# Redesigning a helical minibinder against CyaY

The target is the iron-sulfur cluster assembly protein CyaY.

Target sequence: MNNAEYIEIAEALYEVIEDTLDNWSEPNGVALDYENASGVLTIDCEDTNTQVIISRQQATHQIWVAAKSGGFHLVHDDKVWRCTKTDETLGELLSRTCTEQSSADVSFHHVDNVMDD

Starting binder: PISNSEFREELASFALVLKQMRRQGNPPEEIYSFAQYYLRQLKEDGESKEAEEIAREIIRRILSQ

The two are predicted to dock like this:
Amino acid sequence: MNNAEYIEIAEALYEVIEDTLDNWSEPNGVALDYENASGVLTIDCEDTNTQVIISRQQATHQIWVAAKSGGFHLVHDDKVWRCTKTDETLGELLSRTCTEQSSADVSFHHVDNVMDD
Amino acid sequence: PISNSEFREELASFALVLKQMRRQGNPPEEIYSFAQYYLRQLKEDGESKEAEEIAREIIRRILSQ
């Protein structure tokens, strides 16, 4: 994967993550708010006053996730972003951490299908 | 490898992530382990010694606060 390919994939990923959060928040109120500042996406888990942070790591073509349960590095395996420590997909990891840090059960399964139609 | 300006932005994001891990109560050993994985990847990819040294200084500063 070259840098241009990484940027394209990561931007598409962020759009799906943000759409997931927007679609969750509208019918359920503002339980999970977020801000994207220069590729650092901070998910505010209002129920616990904690965050799940997603950041691009361009030098190694990885995604970082920082949650209350720990810090995670994810590598793209030609289909999904997969955690090097837990073997979870990004969709599984975000679903787990956001659910653990809130009273909401949020699914991020769409993030695992970013490169699909 | 990425450009020097892209690396500076990435290092700023790295520092921001470490600060937030600390703010929300991640133990120092977890923050260190997360950061050391990044440093190891920088070394393996052959990035400049200057970039590695800046990343080490960021780690030291964050963990000493």

The structures and binding effects described here are plausible, but all of them were computed and none was measured.

## Helix 2 and the target's W64 and A59

Y38F: a worse binder, by prediction. Y38 sat on the binder's helix 2, where its side chain lay against the target's Q57 and W64. Phenylalanine kept the contact with W64 but exchanged Q57 for the target's T60. The two side chains differ only by a hydroxyl, so the likely inference is that this polar group suited the spot beside Q57. The working design kept Y38.

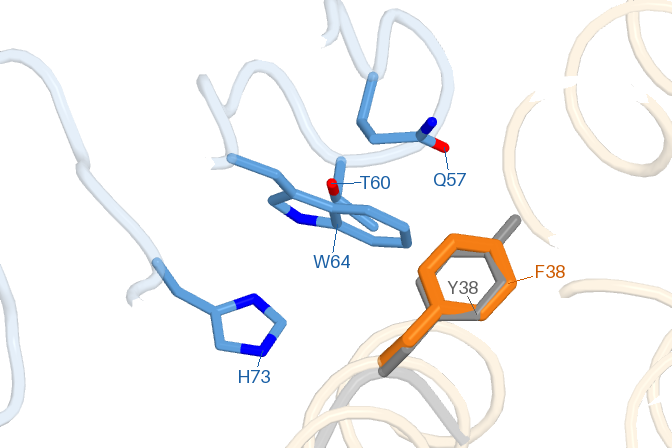
Y38F on the binder, with the old side chain in gray, the new one in orange, and the target's Q57, T60, W64 and H73 in blue. The close-ups each come from a single predicted structure, whose polar contacts are dashed; the text follows the consensus of the predictions, so the two can differ.

The thing to know about F7L + F14V is that it was predicted to leave the interaction with the target about as it was. Both residues were on the binder's helix 1. F7 had touched the target's A59, and L7 had no steady contact. F14 had rested on the target's W64, and the smaller V14 still did. The binder's I2 also lost its contact with Q58. Perhaps these outer contacts added little, but with paired swaps one effect could have masked another. Neither swap was carried forward.

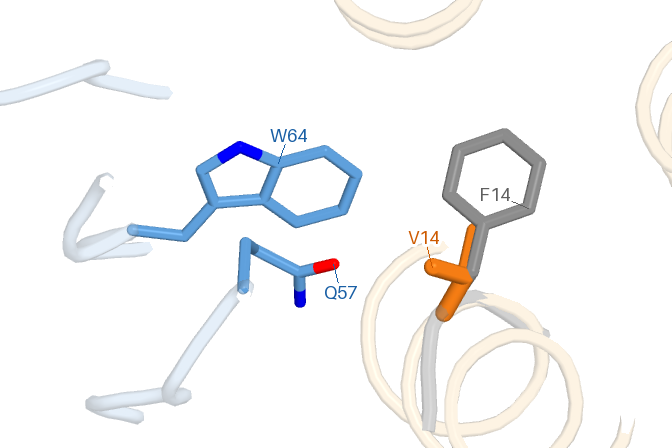
F14V on the binder, beside the target's Q57 and W64.

Variant L42S on the binder; predicted affinity decreased relative to the working design. L42, on helix 2, had only grazed the target's A59, and S42 had no steady contact. Elsewhere the binder gained polar contacts: S13 formed a hydrogen bond to the target's S55, and Y37 formed one to Q62. The listed contacts therefore do not explain the drop. Serine is smaller and more polar than leucine, and losing that greasy bulk may have mattered. L42 stayed.

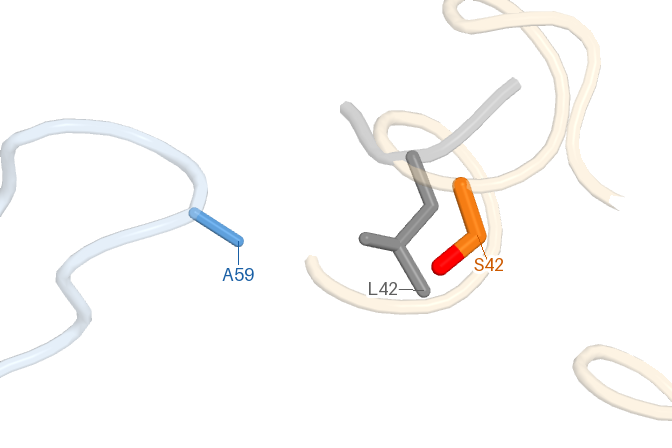
L42S on the binder, beside the target's A59.

## Helix 1 alongside the target's Q51 and S55

Our model estimated that S13G + Q20A did little to change binding. S13 had made only light contact with the target's S38, V40 and S55, and G13 kept a trace of V40. Q20 had formed a hydrogen bond to the target's Q51 and lain against I53; A20 retained only I53. The binder's R23 picked up a hydrogen bond to Q51, which may have offset the loss, while M21 let go of A66. The working design was unchanged.

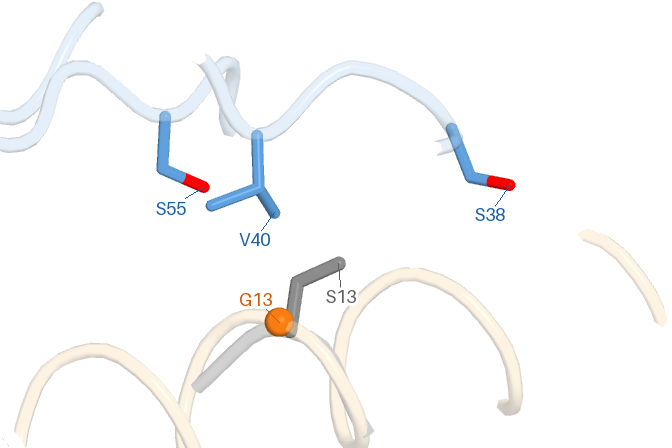
S13G on the binder, beside the target's S38, V40 and S55.

Q24R appeared, by prediction, severely detrimental to binding. Q24 was near the end of helix 1, where its side chain formed a hydrogen bond to the backbone of the target's Q51. With arginine there, the modelling could not settle on a reliable placement of the binder, so there were no new contacts to compare. Arginine is longer than glutamine and carries a positive charge, and either feature may have been unwelcome. Q24 was kept.

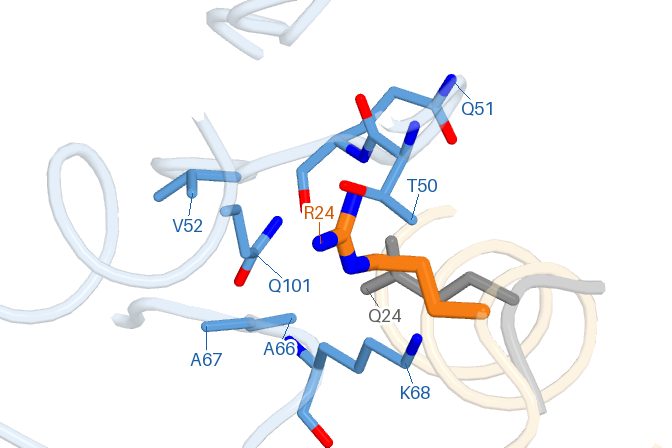
Q24R, with the variant laid onto the earlier design's pose, near the target's T50, Q51, V52, A66, A67, K68 and Q101.

## The start of helix 1 and the target's W64

I2V + E10D: a better binder, by prediction. I2, in the loop before helix 1, had touched the target's Q58 and A59, while V2 had no steady contact. On helix 1, D10 kept E10's side-chain hydrogen bonds to the backbone of Q58 and A59, and it touched Q57 and Q58 rather than Q57 and A59. The binder's E9 gained a hydrogen bond to Q58. Aspartate keeps the negative charge on a shorter side chain, which may have suited this stretch, though the pair was not separated. Both swaps entered the working design.

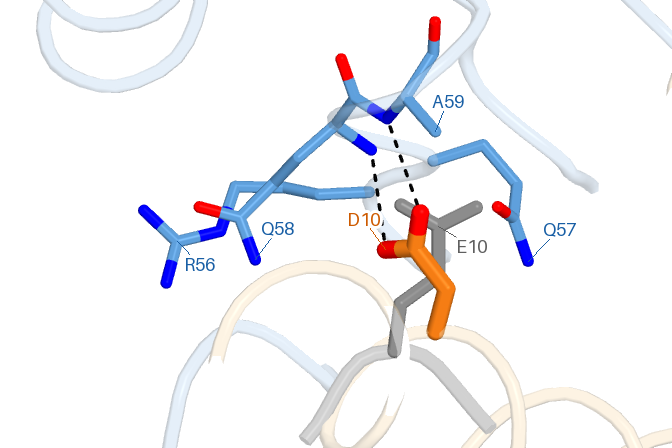
E10D on the binder, beside the target's R56, Q57, Q58 and A59.

The thing to know about V17L is that it was predicted to strengthen the interaction with the target. V17, midway along helix 1, had touched only the target's W64. L17 reached I53, S55 and A66 as well. The binder's S13 also came to rest on W64, while E30 lost its hydrogen bond to the backbone of G71. As this was a single swap, the gain belongs to it, and the larger hydrophobic side chain is the probable reason. L17 was carried forward.

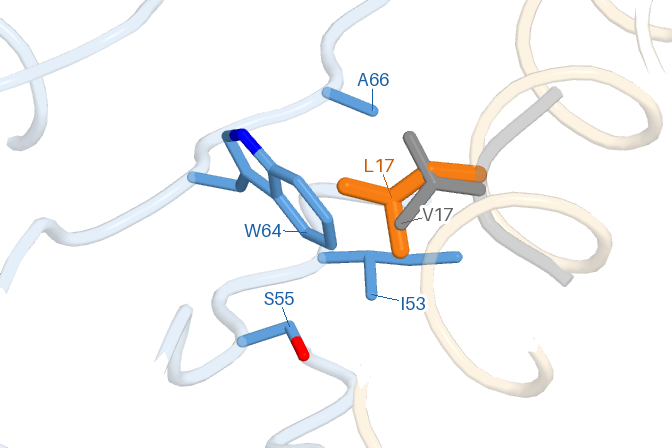
V17L on the binder, beside the target's I53, S55, W64 and A66.

Variant E6A + D45A on the binder; predicted affinity increased relative to the working design. On helix 1, A6 still touched the target's Q58, as E6 had. On helix 2, D45 had made no steady contact, and A45 lightly brushed A59 and T60. The neighboring E9 gained a salt bridge with the target's R56, while the binder's F7 and Q41 lost their contacts with A59 and T60. Removing negative charge near E9 may have left it freer to pair with R56, but the two swaps share the credit. Both were adopted.

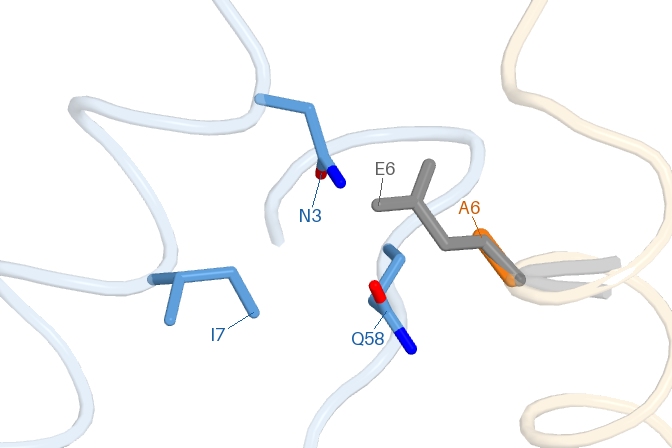
E6A on the binder, beside the target's N3, I7 and Q58.

## The polar stretch from R56 to A59, and H73

Our model estimated that E9N + F14Y greatly diminished binding. In the working design, E9 on helix 1 held a salt bridge with the target's R56 and a hydrogen bond to Q58; N9 had no steady contact. Y14 still lay against W64, as F14 had. The binder's S13 and Q24 lost contacts with W64 and T50, and E30 lost a salt bridge with K85. Asparagine carries no charge to pair with R56, a likely contributor, though F14Y was not tested apart. Neither swap was kept.

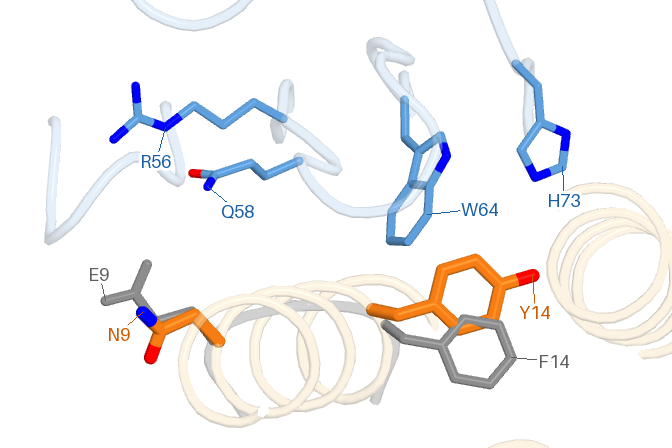
E9N + F14Y on the binder, beside the target's R56, Q58, W64 and H73.

D10S + E47L appeared, by prediction, strongly detrimental to binding. D10 had used its side chain to form hydrogen bonds to the backbone of the target's Q58 and A59. S10 kept neither, forming a hydrogen bond to Q57 instead. E47, in the loop after helix 2, had only skimmed A59, and L47 had no steady contact. The binder's E9 also lost its hydrogen bond to Q58. Serine is shorter and uncharged, which may explain part of the loss. D10 and E47 remained.

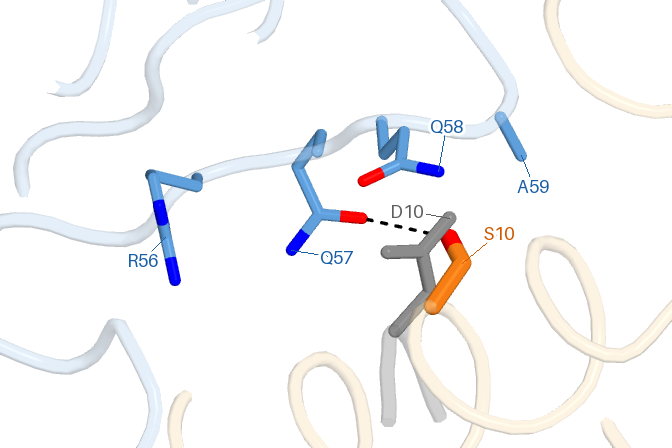
D10S on the binder, beside the target's R56, Q57, Q58 and A59.

Y37E + A51R: about the same binding, by prediction. Y37, on helix 2, had touched the target's H73 and T84, and E37 kept only H73. A51, on helix 3, had no steady contact before or after the swap. Other changes went both ways: the binder's Q41 gained contact with T60 and E47 with A59, while S13 lost contact with S55 and W64. These shifts may have balanced out, and the pair does not show what either swap did alone. The working design was left as it was.

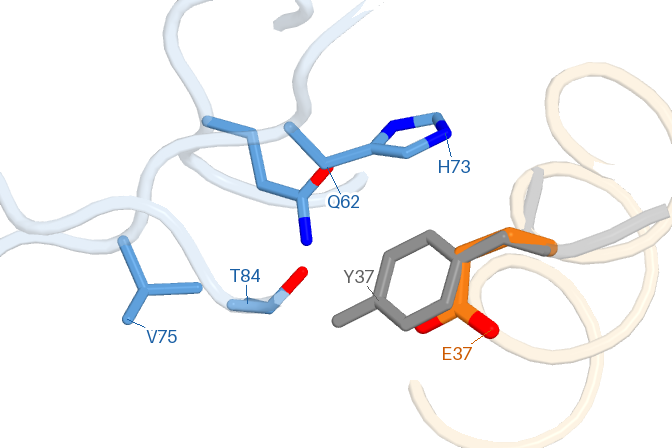
Y37E on the binder, beside the target's Q62, H73, V75 and T84.

The thing to know about A6R + E9L is that it was predicted to weaken the interaction with the target greatly. R6 gained a hydrogen bond to the target's N3 and still touched Q58. L9 lost both the salt bridge with R56 and the hydrogen bond to Q58, leaving no steady contact. Leucine, like the asparagine tried earlier at this position, cannot pair with a positive charge. Loss of E9 is thus a reasonable suspect in both results, although each had a companion swap. A6 and E9 stayed.

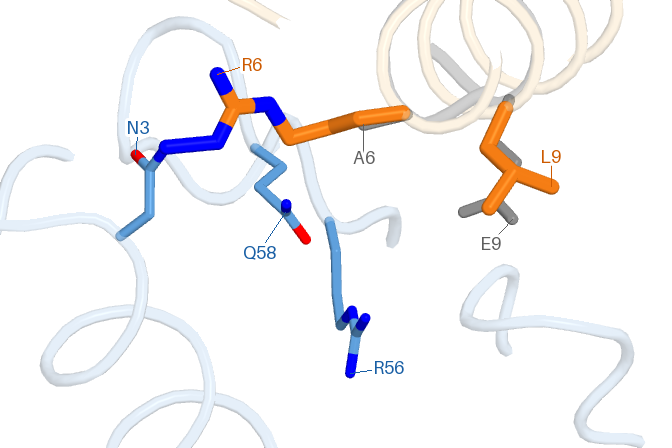
A6R + E9L on the binder, beside the target's N3, R56 and Q58.

## S13, M21 and F34 around the target's strands

Variant S13A + Q41F on the binder; predicted affinity decreased sharply relative to the working design. S13 had formed a hydrogen bond to the target's S55 and touched W64, while A13 only grazed V40 and S55. On helix 2, Q41 had formed a hydrogen bond to Q62, and F41 lay against A59 and T60 instead. Trading a polar side chain for a large hydrophobic ring may have hurt, but the contacts cannot say which swap did the damage. Both were dropped.

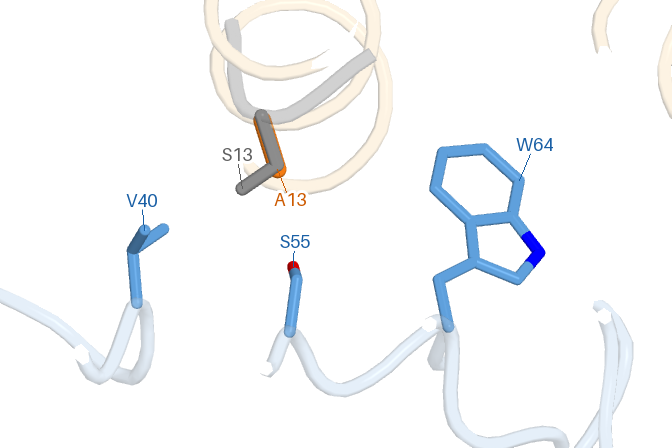
S13A on the binder, beside the target's V40, S55 and W64.

Our model estimated that M21W + Q24V strongly diminished binding. W21 kept M21's contacts with the target's A66 and G71 and added G70. V24 still touched Q51 but lost T50 and the side-chain hydrogen bond to the backbone of Q51. Along the same helix, S13 and L17 lost their contacts with W64. Valine's side chain cannot form hydrogen bonds, so its arrival may have contributed, yet tryptophan's bulk cannot be ruled out. M21 and Q24 were retained.

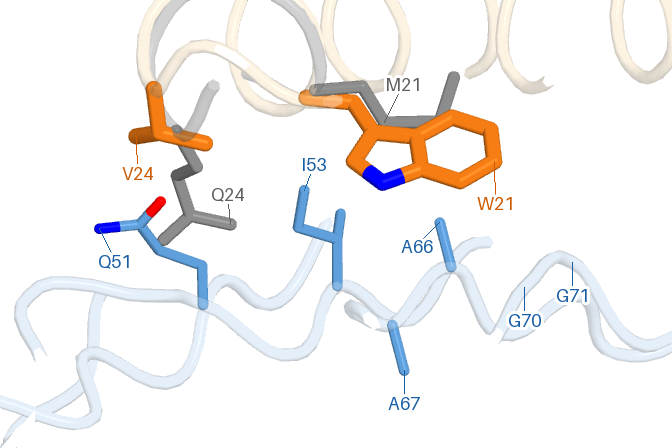
M21W + Q24V, with the old binder laid onto the new pose, near the target's Q51, I53, A66, A67, G70 and G71.

F34Y + E47Y appeared, by prediction, strongly detrimental to binding. F34, on helix 2, had touched the target's W64, G71, F72 and H73, and its backbone had formed a hydrogen bond to H73. Y34 kept all four contacts and gained side-chain hydrogen bonds to the backbone of V65 and F72, but the backbone bond to H73 was gone. Y47 settled on A59. The added hydroxyl may have sat poorly where a plain ring had been, though E47Y could also have played a part. F34 and E47 stayed.

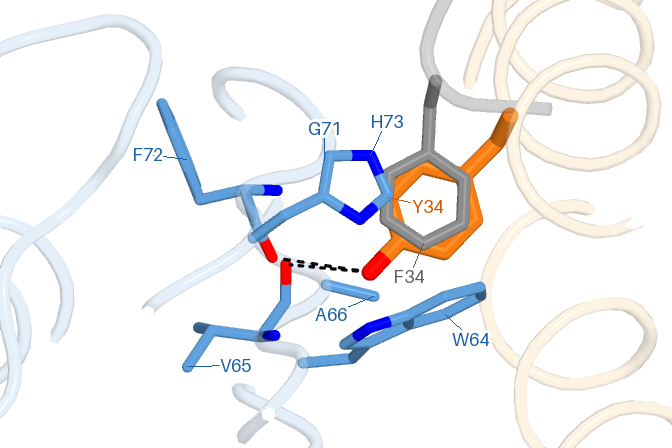
F34Y on the binder, beside the target's W64, V65, A66, G71, F72 and H73.

## The loop after helix 1, and F34 and S13 again

S5A + N26V: a better binder, by prediction. S5, on helix 1, had no steady contact with the target, and neither did A5. N26, in the loop between helices 1 and 2, had used its side chain to form a hydrogen bond to the backbone of the target's K68. V26 gave that up and lay against K68 and G70 instead. Hydrophobic contact may have served better here than the single polar one, but S5A was not tested separately. Both swaps joined the working design.

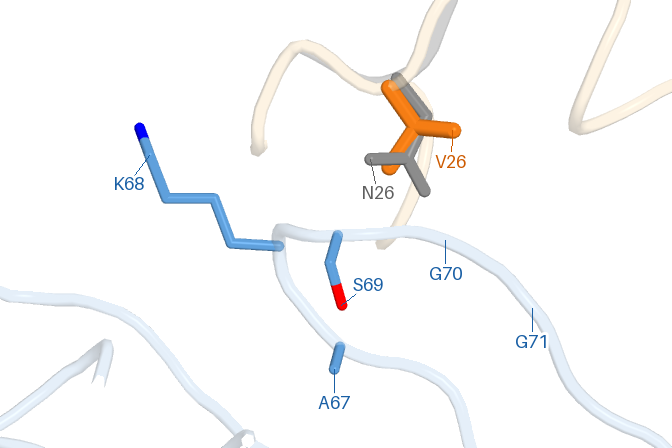
N26V on the binder, beside the target's A67, K68, S69, G70 and G71.

The thing to know about L16T + F34M is that it was predicted to weaken the interaction with the target greatly. L16, on helix 1, had only grazed the target's V40, and T16 did the same. M34 kept W64, G71 and H73 but lost F72 and the backbone hydrogen bond to H73, which had also been missing with tyrosine. Methionine has no aromatic ring, a plausible reason for some of the loss, though L16T came with it. The working design kept L16 and F34.

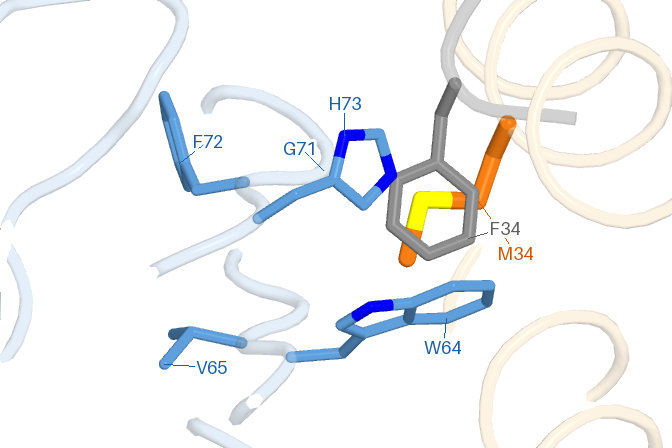
F34M on the binder, beside the target's W64, V65, G71, F72 and H73.

Variant S13G + E47I on the binder; predicted affinity roughly matched that of the working design. G13 lost S13's hydrogen bond to the target's S55 and only skimmed V40, S55 and W64. I47 had no steady contact, where E47 had brushed A59. The binder's Y37 also lost T84. As in the earlier pairing with Q20A, glycine at position 13 brought no clear change, which suggests that the serine's contacts were not critical. The working design stood.

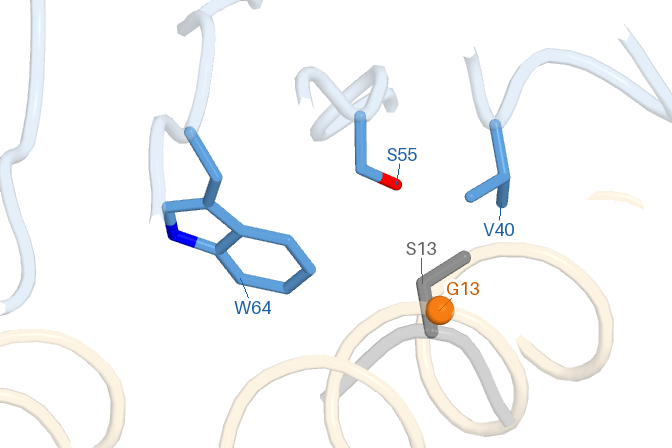
S13G on the binder, beside the target's V40, S55 and W64.

## The whole interface

The best design overall was the working design carrying I2V, S5A, E6A, E10D, V17L, N26V and D45A, predicted to bind far better than the start.

Final binder: PVSNAAFREDLASFALLLKQMRRQGVPPEEIYSFAQYYLRQLKEAGESKEAEEIAREIIRRILSQ

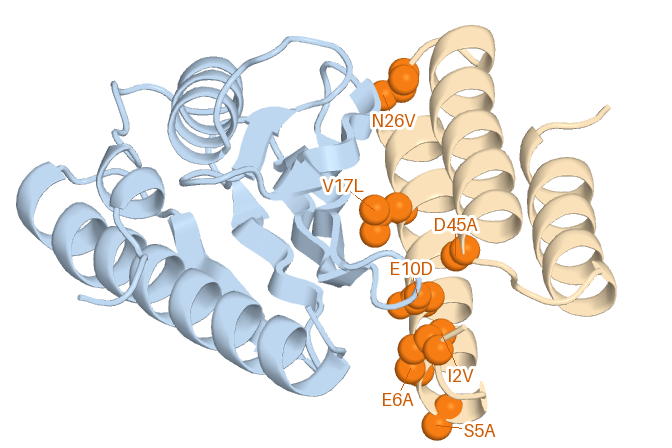
The whole final complex, with the target in pale blue, the binder in pale orange, and the side chains that differ from the start as orange spheres.

What the predictions favor against CyaY is a binder whose helix 1 is hydrophobic at its middle and polar toward both ends. The clearest evidence is at position 17, where leucine alone improved on valine by reaching the target's I53 and A66 as well as W64. Position 24 favors glutamine, which can form a hydrogen bond to the backbone of Q51; arginine alone was very costly, and valine fared badly in a pair.

Near the start of helix 1, the predictions favor an acidic side chain at position 9, facing R56, and aspartate at position 10, facing Q58 and A59. Every replacement of E9 or D10 in the working design came with a large predicted loss, but always beside another swap. Small alanine at position 6 and hydrophobic valine at position 26 arrived in improved pairs, so their own shares are unknown.

On helix 2, tyrosine at position 38 and leucine at position 42 are each supported by a single swap, although contacts do not explain the leucine. Phenylalanine at position 34 looks important beside W64, F72 and H73, since tyrosine and methionine both accompanied large losses. Position 13 appears tolerant of glycine.

The things to avoid are a long, positively charged side chain at position 24, loss of the negative charges at positions 9 and 10, and changes to the ring at position 34. New contacts alone are a poor guide: several candidates gained them and were still predicted to bind worse.